The target, a DUF1573 domain-containing protein from Fipvunavirus (possibly one domain of it): MENWINKVLKVGNIRQNKILPLSFVATPYIKEITLIVPGCGCTTCEYDDKKRMLNVVFKTGNIPNHIIGNQEFSKIITVVYKDGSQDELFINGIKLRE

The starting binder, a nanobody: QVQLVETGGGLVQPGGSLKLSCAASGSTSNIIVMGWYRQAPGKQRELVATMSYNGQTASEDSVKGRFTISRDNAKNTVYLQMNSLKPEDTAVYYCNAIAGRGRSTSYWGQGTQVTVSS

The site spans target strand residues Thr34 to Pro38, Ile76, Thr78, Val80, Tyr81, Gly84, Gln86 and Glu88, with adjoining loops. The nanobody meets it with all three CDR loops and part of its framework. Numbering is sequential along each chain, not by an antibody scheme.

All structures here are modeled, so every effect on binding is a prediction, not a measurement. Each candidate alters the binder's running best, and its changes carry forward only if it ranks higher.

## Candidate 1

Y53S replaces CDR2's Tyr53, which rests on target Val37 and hydrogen-bonds to the Pro38 backbone. S106E replaces a CDR3 serine that grazes target Gly84 and Gln86. Predicted affinity falls sharply relative to the starting design, and no reliable pose emerges. Serine probably lacks tyrosine's reach, while the added negative charge may sit badly near target Glu88.

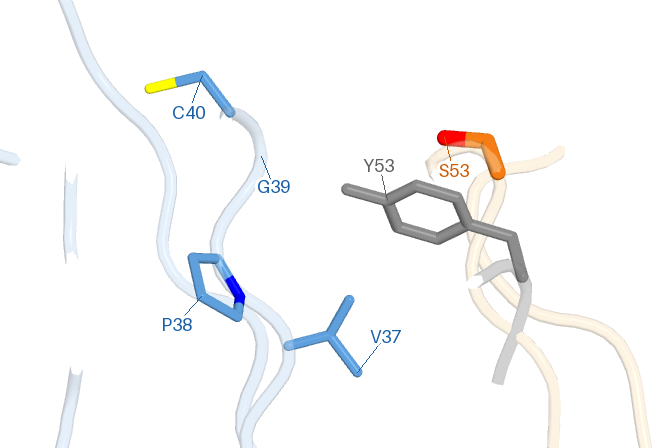
Y53S beside target Val37 and Pro38, with the old side chain gray, the new one orange and target residues blue. In every panel, a dashed line is a polar contact in that particular model; the text goes by what most predictions agree on, which may be fewer bonds.

## Candidate 2

Q56W replaces a CDR2 glutamine bonded to the backbone of target Ile36. G100Y and G102F replace CDR3 glycines: the first brushes target Glu88, and the second hydrogen-bonds to it through the backbone. Of the two designs, the running best is by far the better predicted binder. The candidate finds no dependable placement, perhaps because three new rings crowd the interface.

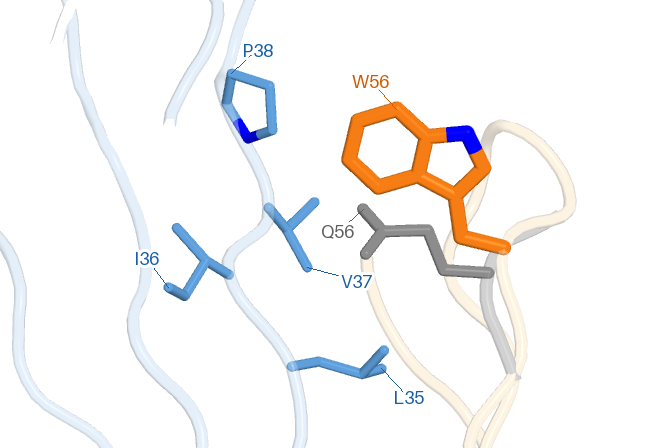
Q56W with target Leu35 to Pro38.

## Candidate 3

I32G removes a CDR1 side chain lying against target Thr78. G100R and S106F enlarge residues that only skim target Glu88 and Gly84/Gln86, respectively. Computed binding comes out much weaker, with no settled pose. Lost hydrophobic contact and added CDR3 bulk are both plausible causes.

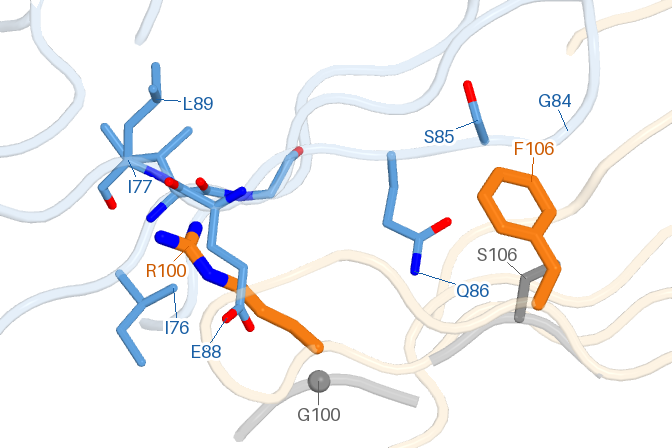
G100R and S106F overlaid on the earlier design's pose, near target Gly84, Gln86 and Glu88.

## Candidate 4

S52A alters a CDR2 serine touching target Val37. S104R alters a CDR3 serine that lies against target Gln86 and Glu88 and makes backbone hydrogen bonds to both. Predicted affinity increases, and this becomes the running best.

Ala52 still touches Val37. Arg104 keeps those backbone bonds, lies against target Ile76, Thr78 and Glu88, and hydrogen-bonds to Thr78, although binder Arg103 loses its backbone bond to Glu88. Arginine's reach across the strands may help, as may a nonpolar alanine beside valine; their contributions cannot be separated.

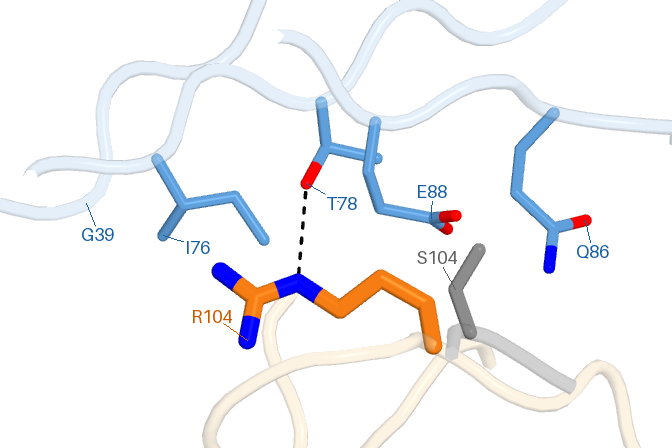
S104R with target Ile76, Thr78, Gln86 and Glu88.

## Candidate 5

T57F changes a CDR2 residue grazing target Leu35, I98P a CDR3 residue seated on target Val80 and Gln86, and S106V the serine near target Gly84 and Gln86. The better modeled binder is the running best.

Phe57 remains peripheral and Val106 settles against Gly84, but Pro98 keeps only Gln86. Some contacts form elsewhere, while binder Ala58 leaves target Thr34 and Leu35, and Arg104 loses its bond to target Thr78. Proline may cover too little surface or distort the loop.

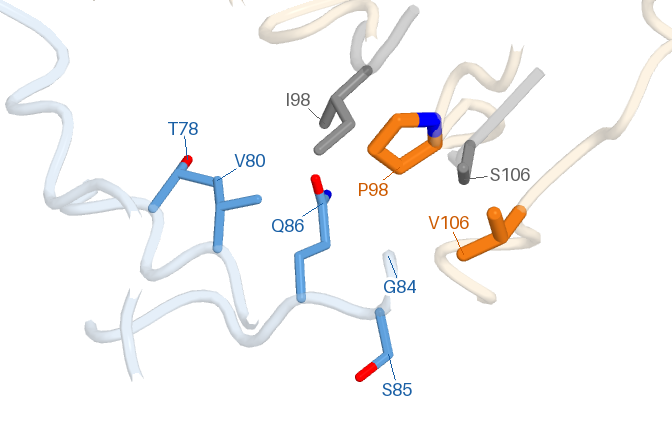
I98P and S106V with target Val80, Gly84 and Gln86.

## Candidate 6

V33Y enlarges a CDR1 valine lightly touching target Leu35, Val37 and Val80. T50A shortens a CDR2 threonine resting on Leu35, and S106Y replaces the serine skimming target Gly84 and Gln86. Binding is predicted to be far weaker.

Tyr33 presses on Leu35 and Val80, and Tyr106 lies on Gln86 and hydrogen-bonds to target Glu88, while Ala50 hardly reaches Leu35. Meanwhile, binder Ile32, Gln56 and Ile98 lose their holds on target Thr78, Ile36 and Val80. The rings may gain contacts by displacing more useful ones.

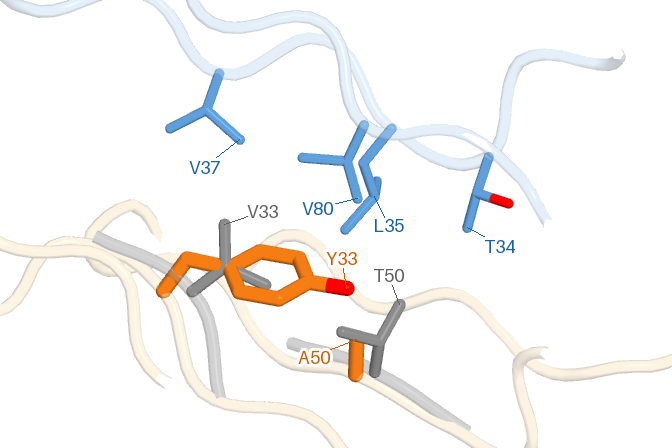
V33Y and T50A with target Leu35, Val37 and Val80.

## Candidate 7

T57F and S106V again change residues that graze target Leu35 and Gly84/Gln86, now joined by A99V, at a CDR3 position with no consistent target contact. Predicted affinity rises, and all three changes carry forward.

None makes a firm new contact. Binder Ile32 gains target Val37 and binder Ala58 loses Leu35, which does little to explain the gain. Candidate 5 differs only at positions 98 and 99, so keeping Ile98, adding Val99, or both accounts for the contrast.

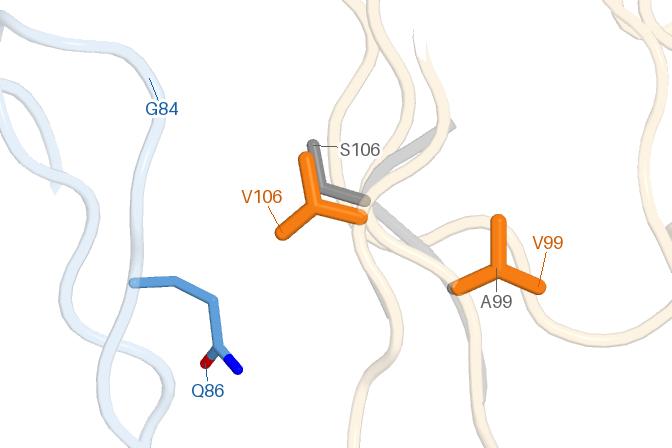
S106V and A99V with target Gly84 and Gln86.

## Candidate 8

I32E replaces the isoleucine now on target Val37 and Thr78, Q56Y the glutamine bonded to target Ile36, and R103Q a CDR3 arginine brushing target Glu88. The running best is the much stronger predicted binder, and the candidate's placement is uncertain. Putting a charge against valine is probably costly, and tyrosine may not reproduce glutamine's bond.

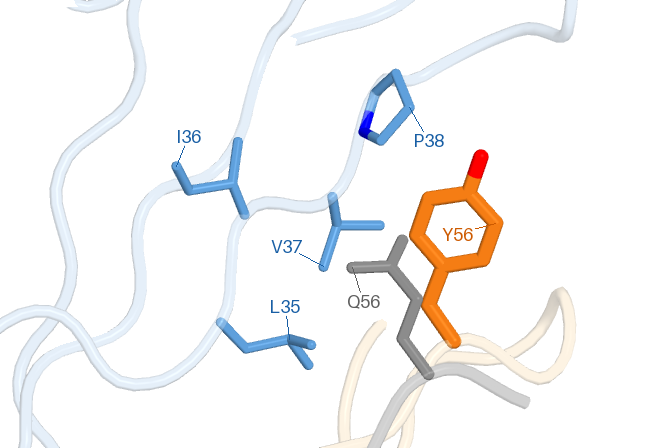
Q56Y with target Leu35 to Pro38.

## Candidate 9

A52F and A58P replace CDR2 alanines against target Val37 and Thr34, while R103L replaces the arginine skimming target Glu88. Modeled binding comes out far weaker, without a trustworthy pose. Phenylalanine may not fit alanine's space, and proline could disrupt the binder's strand.

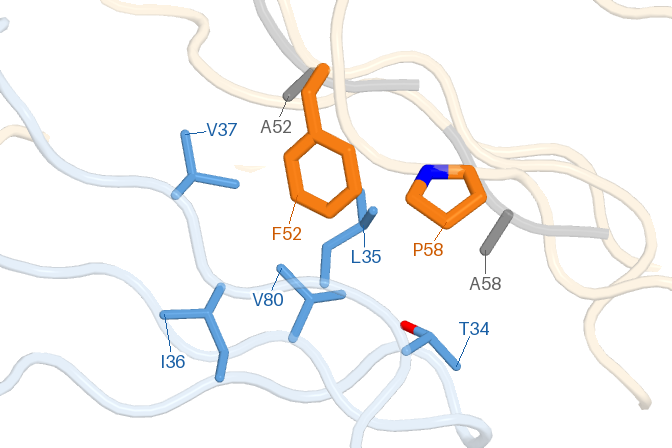
A52F and A58P overlaid on the earlier design's pose, near target Thr34 and Val37.

## Candidate 10

I32V trims the side chain on target Val37 and Thr78, and I98P replaces the one on target Val80 and Gln86. Predicted affinity drops steeply.

Val32 keeps both partners, but Pro98 again misses Val80. Binder Val33 and Tyr37 gain contacts, while Arg104 loses its hydrogen bonds to target Thr78 and Glu88. Both Pro98 candidates weaken the hold of Arg104, suggesting that proline unsettles CDR3.

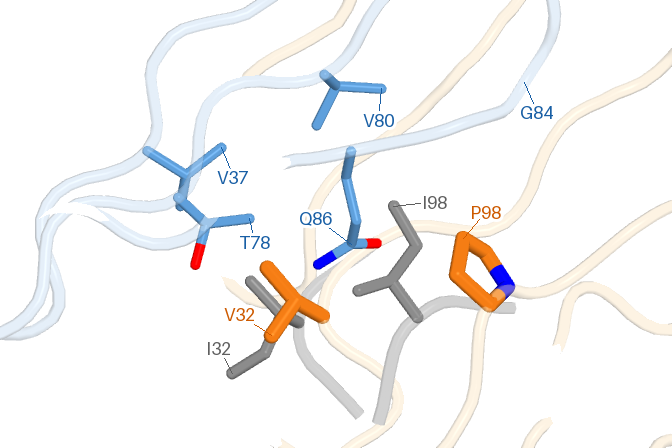
I98P and I32V with target Val37, Thr78, Val80 and Gln86.

## Candidate 11

Y53L replaces the tyrosine holding target Val37 and the Pro38 backbone, and G102N a glycine now just brushing target Ile76 and Glu88. Of the two, the running best is expected to bind better.

Leu53 makes no lasting contact, Asn102 merely grazes target Ile76 and Phe90, and binder Ile32 loses target Val37 and Thr78. Hydrophobicity alone seems a poor substitute for tyrosine's ring and hydrogen bond.

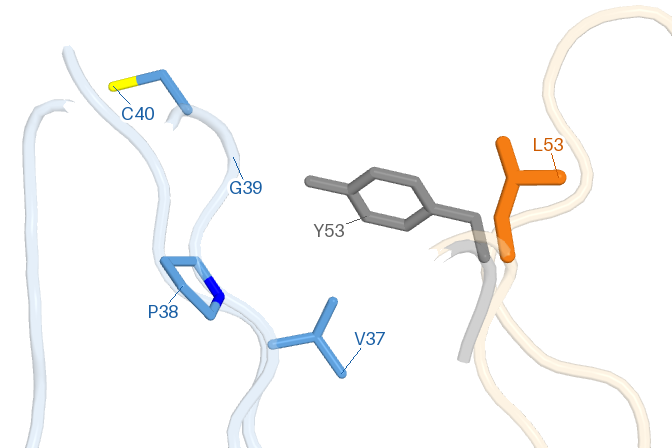
Y53L with target Val37 and Pro38.

## Candidate 12

A52F enlarges the alanine on target Val37. R104K replaces the arginine that lies along target Gln86 and Glu88 and hydrogen-bonds to Thr78 and, by its backbone, Glu88. Computed binding comes out much weaker, and no clear pose forms. Lysine keeps the charge without arginine's flat hydrogen-bonding group, but crowding by Phe52 could be sufficient explanation.

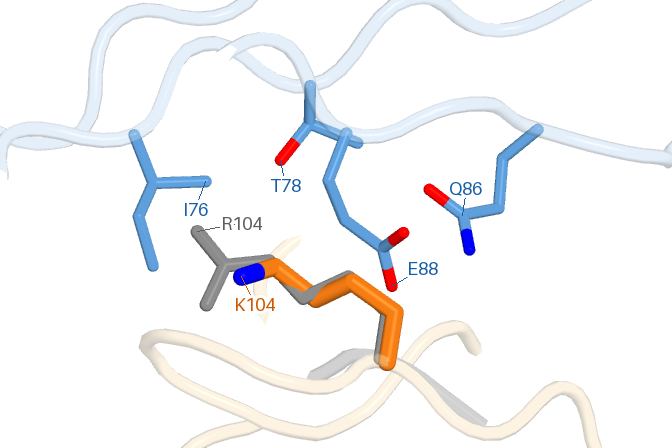
R104K overlaid on the earlier design's pose, with target Thr78, Gln86 and Glu88.

## Candidate 13

T50F replaces the threonine on target Leu35, and N54I a CDR2 asparagine lightly touching target Val37 and Pro38. Predicted affinity decreases greatly, with no reliable placement. The ring may be too large here, or isoleucine may strain the CDR2 turn.

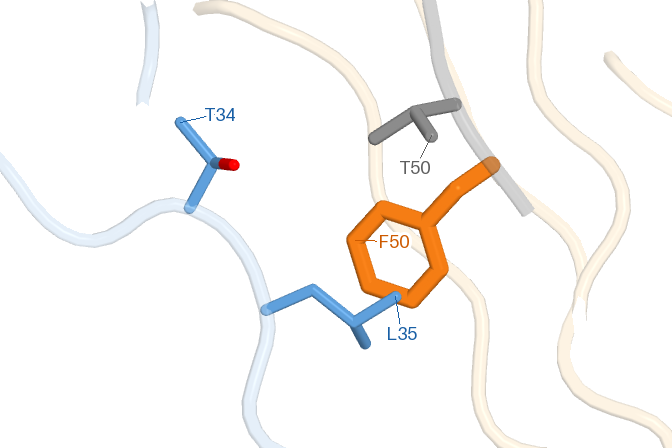
T50F with target Thr34 and Leu35.

## Candidate 14

T50I alters the same threonine on target Leu35, while I98V shortens the isoleucine on target Val80 and Gln86. The predictions favor the running best.

Ile50 spreads over target Thr34, Leu35 and Val80, but Val98 retains only Gln86. As with proline, a shorter residue at position 98 misses Val80, which may outweigh the added contact.

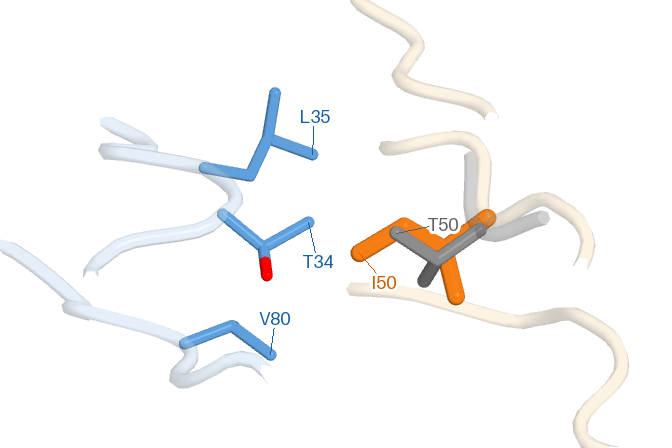
T50I with target Thr34, Leu35 and Val80.

## Candidate 15

V33M lengthens the valine skimming target Leu35, Val37 and Val80, and A58Q the alanine against target Thr34. Modeled binding comes out far weaker, and the pose is unresolved. Longer side chains may hold the two surfaces apart.

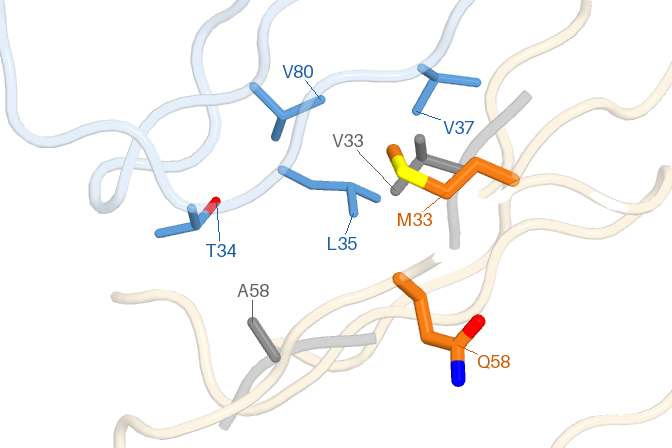
V33M and A58Q with target Thr34, Leu35, Val37 and Val80.

## Candidate 16

Y53A removes the ring on target Val37 and Pro38. R103F replaces the arginine grazing target Glu88, and R104V the one spanning target Thr78, Gln86 and Glu88. Predicted affinity falls heavily, with no credible pose. Stripping side chains from both CDR2 and CDR3 probably costs too much contact.

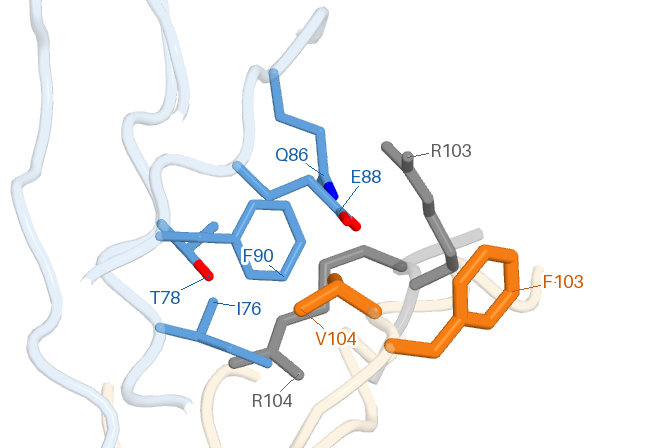
R104V and R103F with target Thr78, Gln86 and Glu88.

## Candidate 17

G102P replaces the glycine near target Ile76 and Glu88, R103T the arginine brushing Glu88, and R104Y the arginine across target Thr78, Gln86 and Glu88. The running best is by far the better computed binder, and the candidate has no dependable pose. Stiffening the loop and removing two positive charges near a glutamate may both hurt.

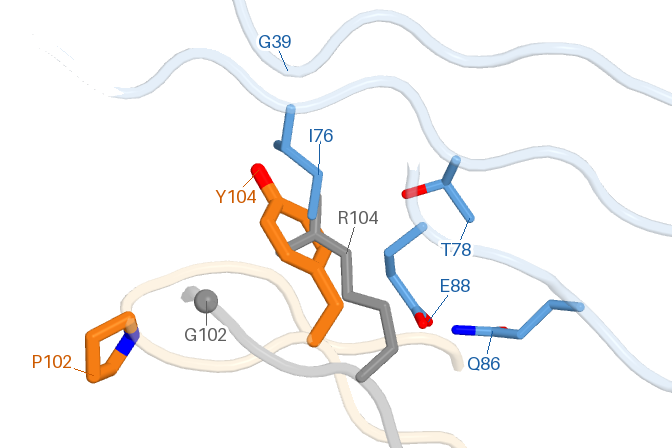
R104Y and G102P with target Ile76, Thr78 and Glu88.

## What the target wants

The overall best is candidate 7, which carries S52A, T57F, A99V, S104R and S106V. It is predicted to bind far better than the start, through a confidently modeled interface.

Its sequence: QVQLVETGGGLVQPGGSLKLSCAASGSTSNIIVMGWYRQAPGKQRELVATMAYNGQFASEDSVKGRFTISRDNAKNTVYLQMNSLKPEDTAVYYCNAIVGRGRRTVYWGQGTQVTVSS

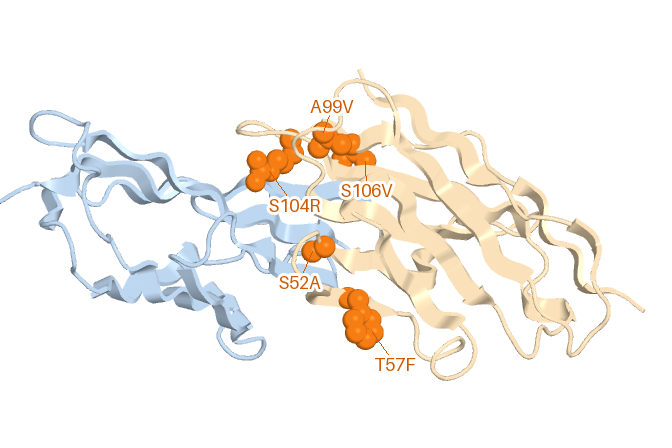
The final complex, with the target pale blue, the binder pale orange and side chains that differ from the start as orange spheres.

The predictions favor close, moderately sized cover for the target's hydrophobic patch: binder Ile32 on Val37 and Thr78, Thr50 on Leu35, and Ile98 reaching Val80. They favor small residues at binder positions 52 and 58, against target Val37 and Thr34.

Hydrogen bonds border this patch. Binder Tyr53 and Gln56 engage the target backbone at Pro38 and Ile36, and Asn96 does so at Gly84. Binder Arg104 bonds to target Thr78 and lies along Gln86 and Glu88. From the framework, Glu60 forms a salt bridge with target Lys82, Leu47 rests on target Thr34 and Lys82, and Tyr37 and Trp108 cover target Gly84.

The predictions argue against bulky residues at binder positions 33 and 52, rings at 50 and 56, shortening Ile98, and replacing Tyr53, Arg104 or the CDR3 glycines. Because every candidate combines changes, each of these preferences remains an inference.